Interviewer: The target is a DUF1488 family protein from Hyphomicrobiales.

Target sequence: MSENSPYPDCVKYHAENNSTIFAVTNDDGEVVAVHEVFLSSDAREVGRRTTGLPEEGFVRFRGVGPATIVKDEPEEGMRLWADTGREVWVDVTGIPDSASAAN

Starting minibinder: FKLIEYDPRPSELYIFVEKKNGRYRIRASDLGGNRAVVDVPSLDALKEVLREYVELARENRAMLMLFFSSPGNWKFEAFRADPEEVISFVDRQ

Co-folded model of the target and the binder:
Amino acid sequence: MSENSPYPDCVKYHAENNSTIFAVTNDDGEVVAVHEVFLSSDAREVGRRTTGLPEEGFVRFRGVGPATIVKDEPEEGMRLWADTGREVWVDVTGIPDSASAAN
Amino acid sequence: FKLIEYDPRPSELYIFVEKKNGRYRIRASDLGGNRAVVDVPSLDALKEVLREYVELARENRAMLMLFFSSPGNWKFEAFRADPEEVISFVDRQ
């Protein structure tokens, strides 16, 4: 794994929003939705939002073996993939949108 | 489309572009659940559609969140202002 690529392919950081973006892809690899987690300046979560068609795909952490399905916890899915190297898919359809009262 | 300002953050328009066999599908979603799907046969037609979405985003002071998928790859860029920035991004894909 390259030192210059700290995120898996399904995750990006968006500096202007100070947010982590989890891409939801279908079986063809097309991005059909995104799950975005917004952070404060001290890196606390202040909200999250899903946009697009999350029921049409998964957040997919590429790994070995058949996919383990994680429900509604993309950060836990990422941790599991990072810890084990196993393929992990995260279903994000059950995560409500939220906004922190902090802003 | 009606763009809804998401408190406390500015409104956003999400655009998902898929490139397949020289053709493009554009899916638009706003924060109010409004959606549109357009299929176009060429890059020039894609640019025309994207200019319309940039204008819509600008009129509503929204950020345009663009996700561009091609075989085996996808890219993300956010745009606030100039349609030429969006067109330049698309030309690089």

Designer: Every structure and every effect on binding here is computed, not measured.

Interviewer: What does S69->K do to the binder?

Designer: Binder S69 lies against target E30 and hydrogen-bonds to the backbone of target V31. With lysine, the modelled interaction gets much weaker, so the start remains the incumbent, our best design so far. No reliable pose emerges; a long side chain probably cannot fit so near the target's backbone.

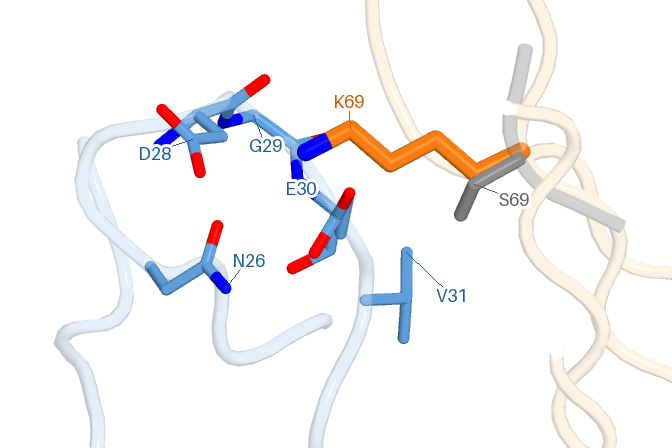
S69->K overlaid on the earlier pose near target E30 and V31, with the old side chain gray, the new one orange and target residues blue. Only one of the repeated predictions is pictured each time, with dashes for its possible hydrogen bonds; the text goes by what most predictions agree on, which may be fewer bonds.

Interviewer: And A78->S?

Designer: Binder A78 rests on target H14. This variant is expected to be a much stronger binder and becomes the incumbent. Serine keeps the contact and adds a hydrogen bond to the histidine, likely gaining a polar partner for very little extra bulk.

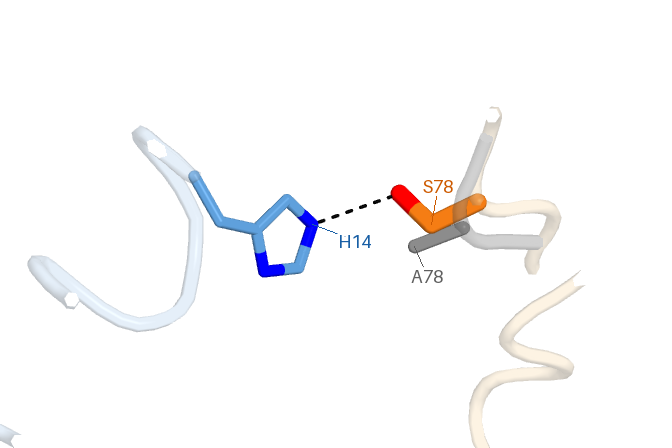
A78->S beside target H14.

Interviewer: How does R27->T fare?

Designer: Binder R27 only grazes target V32 and L53. Predicted binding holds level, so arginine stays. Threonine settles against target L53 and a few contacts form elsewhere, with no evident net benefit.

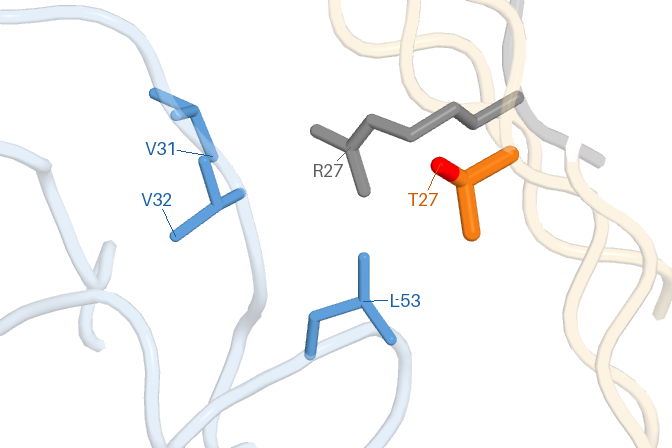
R27->T near target V31, V32 and L53.

Interviewer: What about P10->S + K75->E?

Designer: Neither binder residue, P10 in a loop or K75 on the fifth strand, touches the target consistently. The modelled interaction gets stronger, and both changes carry forward. S10 stays free, while E75 brushes target K12 and binder F76 packs against that lysine. Swapping a positive charge for a negative one nearby may help, but neither change is tested alone.

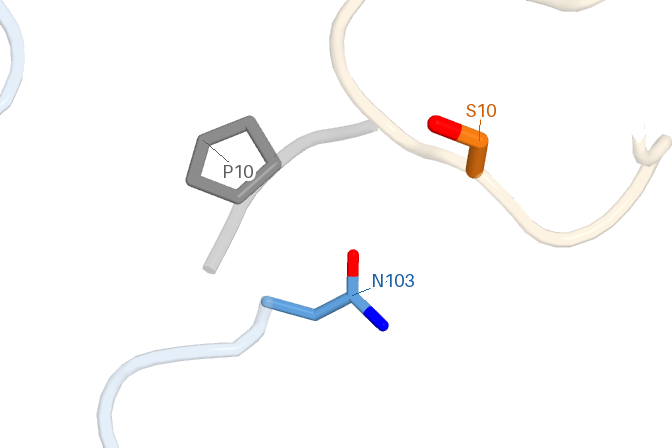
P10->S near target N103, with the old binder overlaid on the new pose.

Interviewer: And R9->Y?

Designer: Binder R9 sits in a loop with no lasting target contact. The modelled interaction is essentially unchanged, and the incumbent stands. Tyrosine finds no partner either.

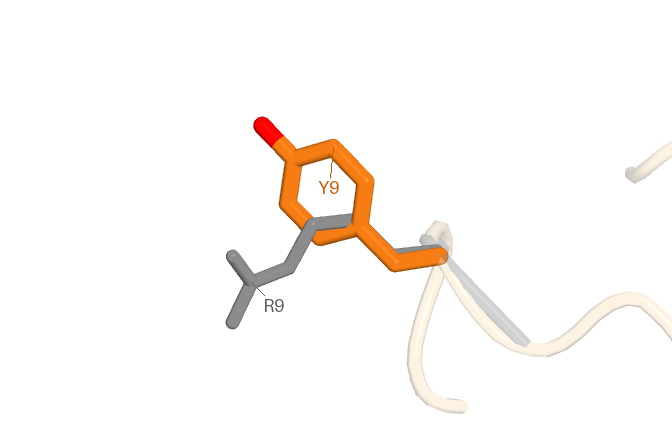
R9->Y, with no target residue close enough to draw.

Interviewer: What happens with Y14->S + F67->H?

Designer: Binder Y14 lies on target V34 and T51 and hydrogen-bonds to target E36 and R49. Binder F67 covers target I21, V31 and V34. The variant is expected to be a far weaker binder and is dropped. It has no dependable pose. Losing cover over that nonpolar patch is a plausible cause, though the two changes cannot be separated.

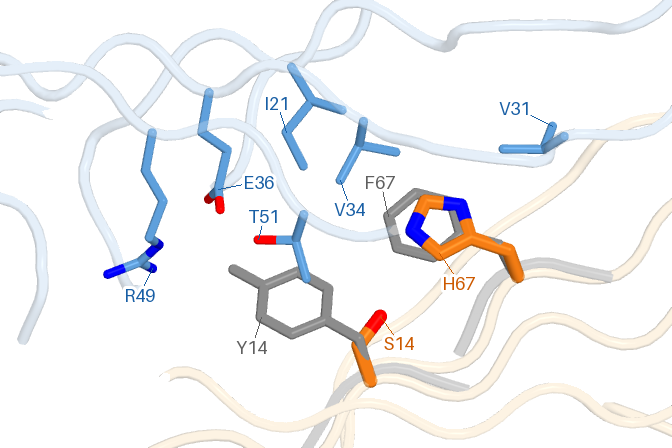
Y14->S + F67->H overlaid on the earlier pose, with target I21, V31, V34, E36, R49 and T51.

Interviewer: And W74->D?

Designer: Binder W74 spans target C10, K12, A23 and V31. The modelled interaction gets much weaker, so tryptophan stays. The variant cannot be placed with confidence, presumably because a small, charged aspartate cannot replace a broad ring on a largely nonpolar surface.

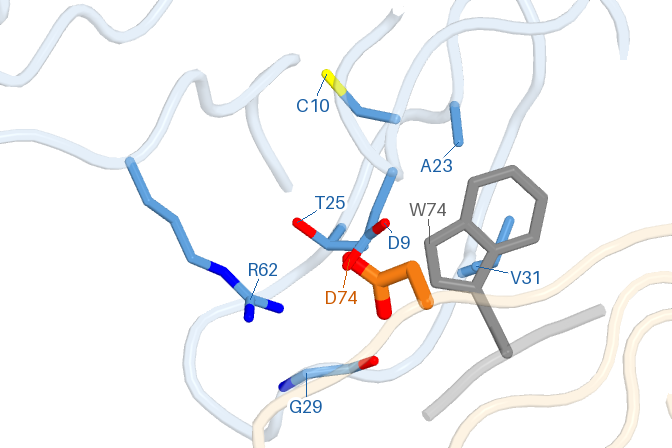
W74->D near target D9, C10, A23 and V31.

Interviewer: What does R35->T do?

Designer: Binder R35 hydrogen-bonds to the backbone of target G52 and leans on target L53. Expected binding is about the same, and the change is not kept. Threonine loses both contacts, which suggests they are dispensable.

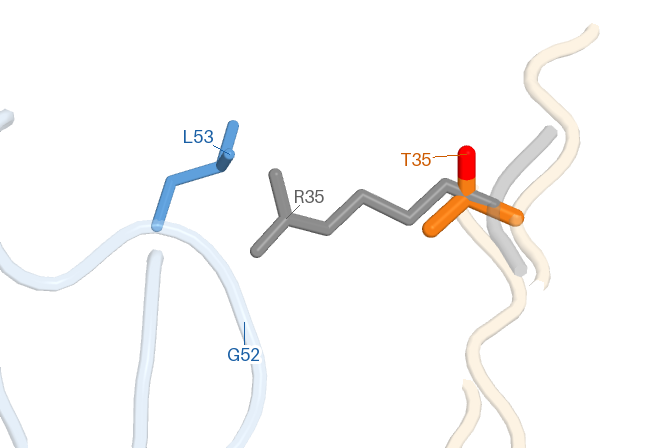
R35->T beside target G52 and L53.

Interviewer: How about E18->D?

Designer: Binder E18 presses against target E30, putting two negative charges together. The modelled interaction hardly moves, leaving the incumbent in place. Aspartate still touches that glutamate, so any repulsion probably persists.

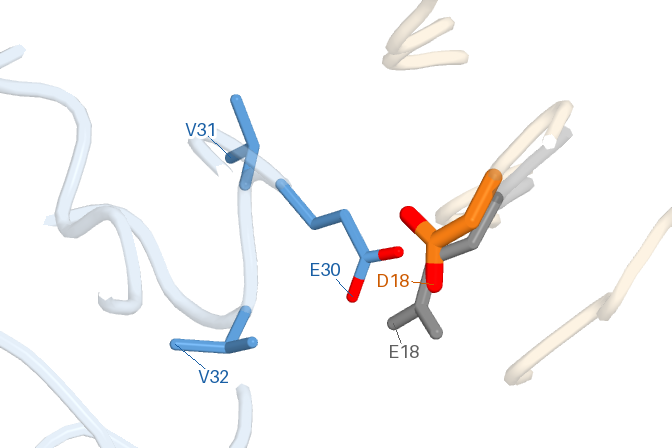
E18->D near target E30, V31 and V32.

Interviewer: And F16->M + F76->Y?

Designer: Binder F16 covers target V31, V32, A33 and G52, while binder F76 meets target K12, H14 and I21. A much weaker binder is expected, and neither change survives. Methionine reaches only target V31 and A33; tyrosine keeps the old contacts and adds a hydrogen bond to target H14. The reduced packing at position 16 looks the likelier cause, but the pair cannot establish that.

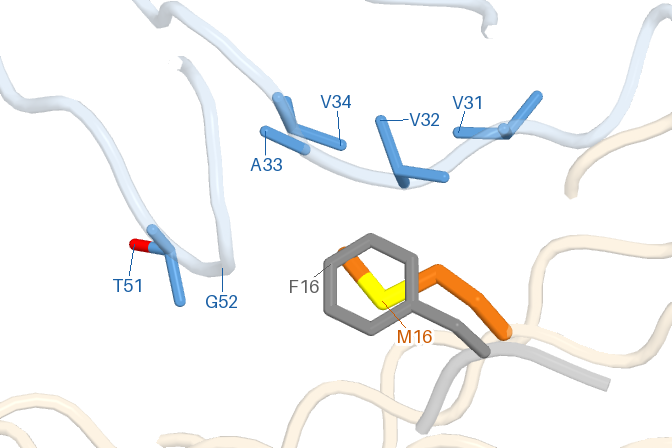
F16->M with target V31, V32, A33 and G52.

Interviewer: What comes of F67->V + S78->T?

Designer: Binder F67 sits on target I21, V31 and V34, and binder S78 hydrogen-bonds to target H14. Here the modelled interaction gets far weaker, so the incumbent holds. Valine retains only target V31, and threonine touches the histidine without the hydrogen bond. Either loss could matter.

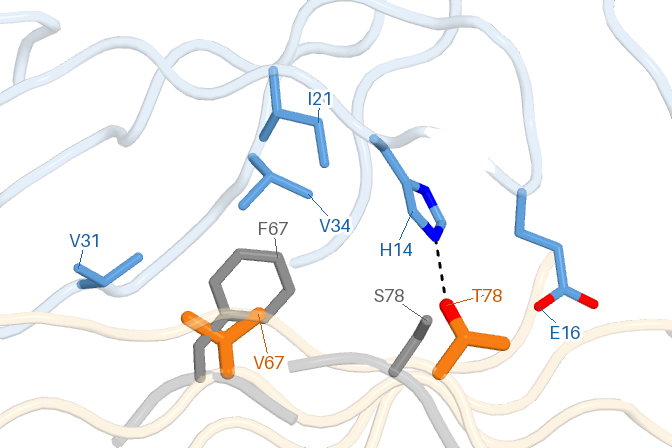
F67->V + S78->T with target H14, I21, V31 and V34.

Interviewer: And E12->D?

Designer: Binder E12 forms a salt bridge with target R49 and a hydrogen bond with target N17, close to the like charge of target E36. Predicted strength is much the same, and glutamate stays. Aspartate keeps only the salt bridge, so the lost hydrogen bond and the relieved repulsion may cancel.

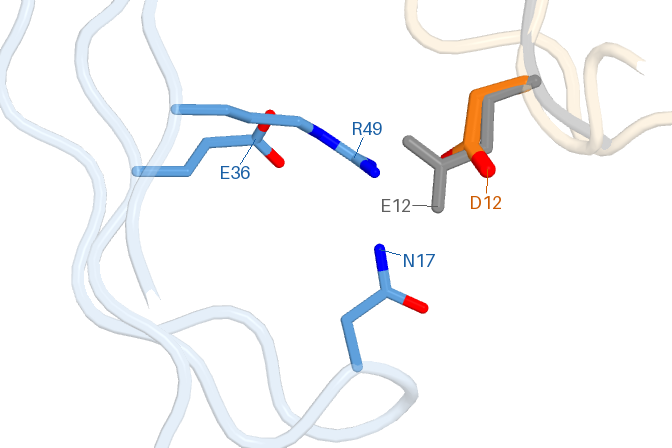
E12->D among target N17, E36 and R49.

Interviewer: What about R9->V?

Designer: Binder R9 still has no regular partner on the target. The variant is expected to bind about as well, and is not adopted. Valine merely skims target N103, apparently too lightly to matter.

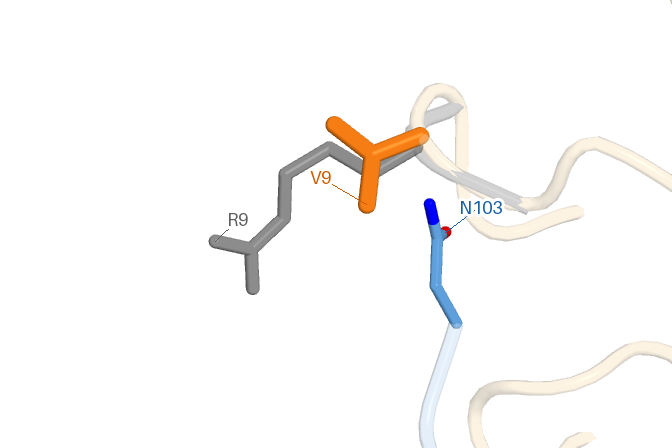
R9->V near target N103.

Interviewer: How does S10->Q + F16->S turn out?

Designer: Binder S10 makes no stable contact, whereas F16 lies across target V31, V32, A33 and G52. The modelled interaction gets much weaker, and both changes are discarded. The binder docks differently, with Q10 free and S16 hydrogen-bonding to target E30 and the backbone of target V31. Losing the ring is the likelier explanation, although it is not isolated.

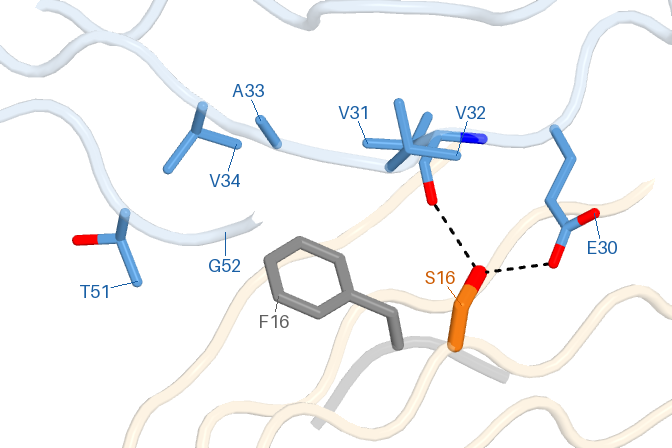
F16->S with target E30, V31, V32, A33 and G52.

Interviewer: And F16->V + S78->H?

Designer: Binder F16 covers that same patch, and S78 bonds to target H14. This is expected to be a far weaker binder, so the incumbent remains. The pose shifts, with valine scarcely reaching target V31 and V32, and the new histidine just grazing target N17. Too little bulk at one site and too much at the other could both contribute.

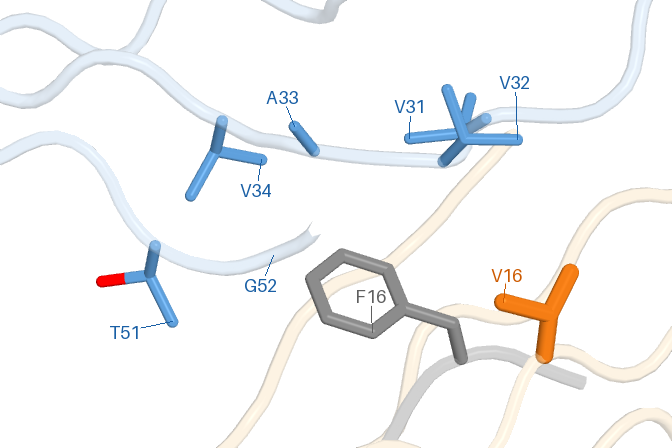
F16->V with target V31, V32, A33 and G52.

Interviewer: What does M65->F do?

Designer: Binder M65 rests against target H14. With phenylalanine, the modelled interaction gets much weaker, and methionine is retained. The ring still touches the histidine, but binder M63 and S78 lose their packing against it. A rigid ring probably crowds a site that accommodates a flexible chain.

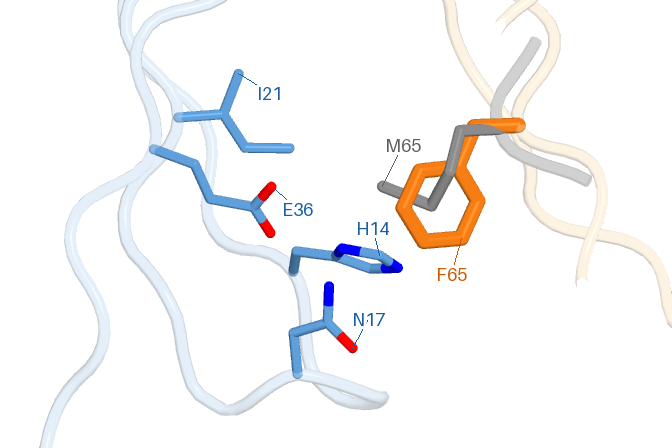
M65->F near target H14, N17, I21 and E36.

Interviewer: And E18->H?

Designer: Binder E18 still abuts the like-charged target E30. The variant is expected to be a stronger binder and becomes the incumbent. Histidine hydrogen-bonds to the backbone of target D28 and lies against target G29 and E30, while binder R27 replaces K20 in a salt bridge to that glutamate. Since aspartate made no predicted difference, shedding the negative charge and gaining the hydrogen bond are plausible reasons.

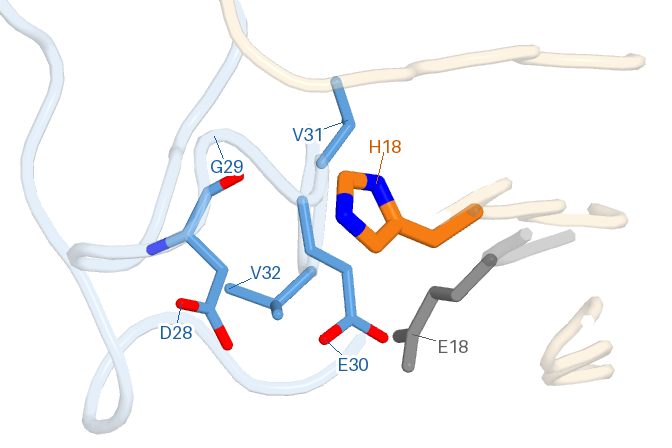
E18->H beside target D28, G29 and E30.

Interviewer: Which design comes out best overall?

Designer: The one carrying P10->S + E18->H + K75->E + A78->S. It is expected to be a much stronger binder than the start, and its interface is predicted with confidence.

Its sequence: FKLIEYDPRSSELYIFVHKKNGRYRIRASDLGGNRAVVDVPSLDALKEVLREYVELARENRAMLMLFFSSPGNWEFESFRADPEEVISFVDRQ

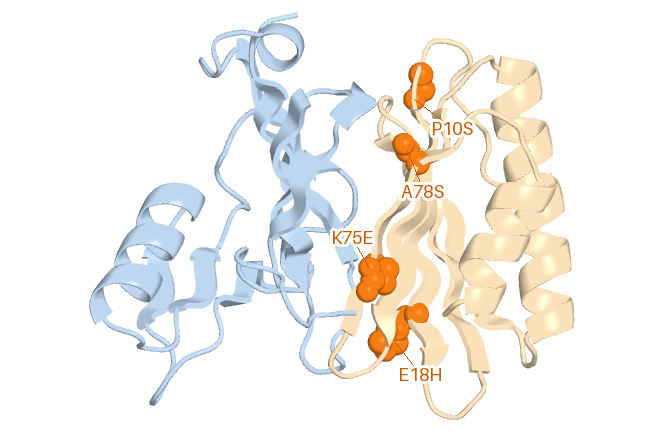
The final complex, with the target pale blue, the binder pale orange and side chains that differ from the start as orange spheres.

Interviewer: So what does this target want from a binder?

Designer: The predictions favor large aromatic side chains over the target's nonpolar strand residues, including I21, A23 and V31 through V34. The case for binder W74 is direct, while those for Y14, F16 and F67 rest on paired changes. Around target H14, they favor a small hydrogen-bonding serine at binder position 78 and a flexible methionine at 65. Beside the target's acidic loop, D28 to E30, histidine suits binder position 18 better than either acid. Binder E75, which ends up salt-bridged to target K12, may also help, though it arrives together with S10.

Binder positions 9, 12, 27 and 35 tolerate the changes tried, without predicted gain. The predictions argue against shrinking the central aromatics, crowding target H14, or putting lysine at binder position 69, where serine meets the target's backbone.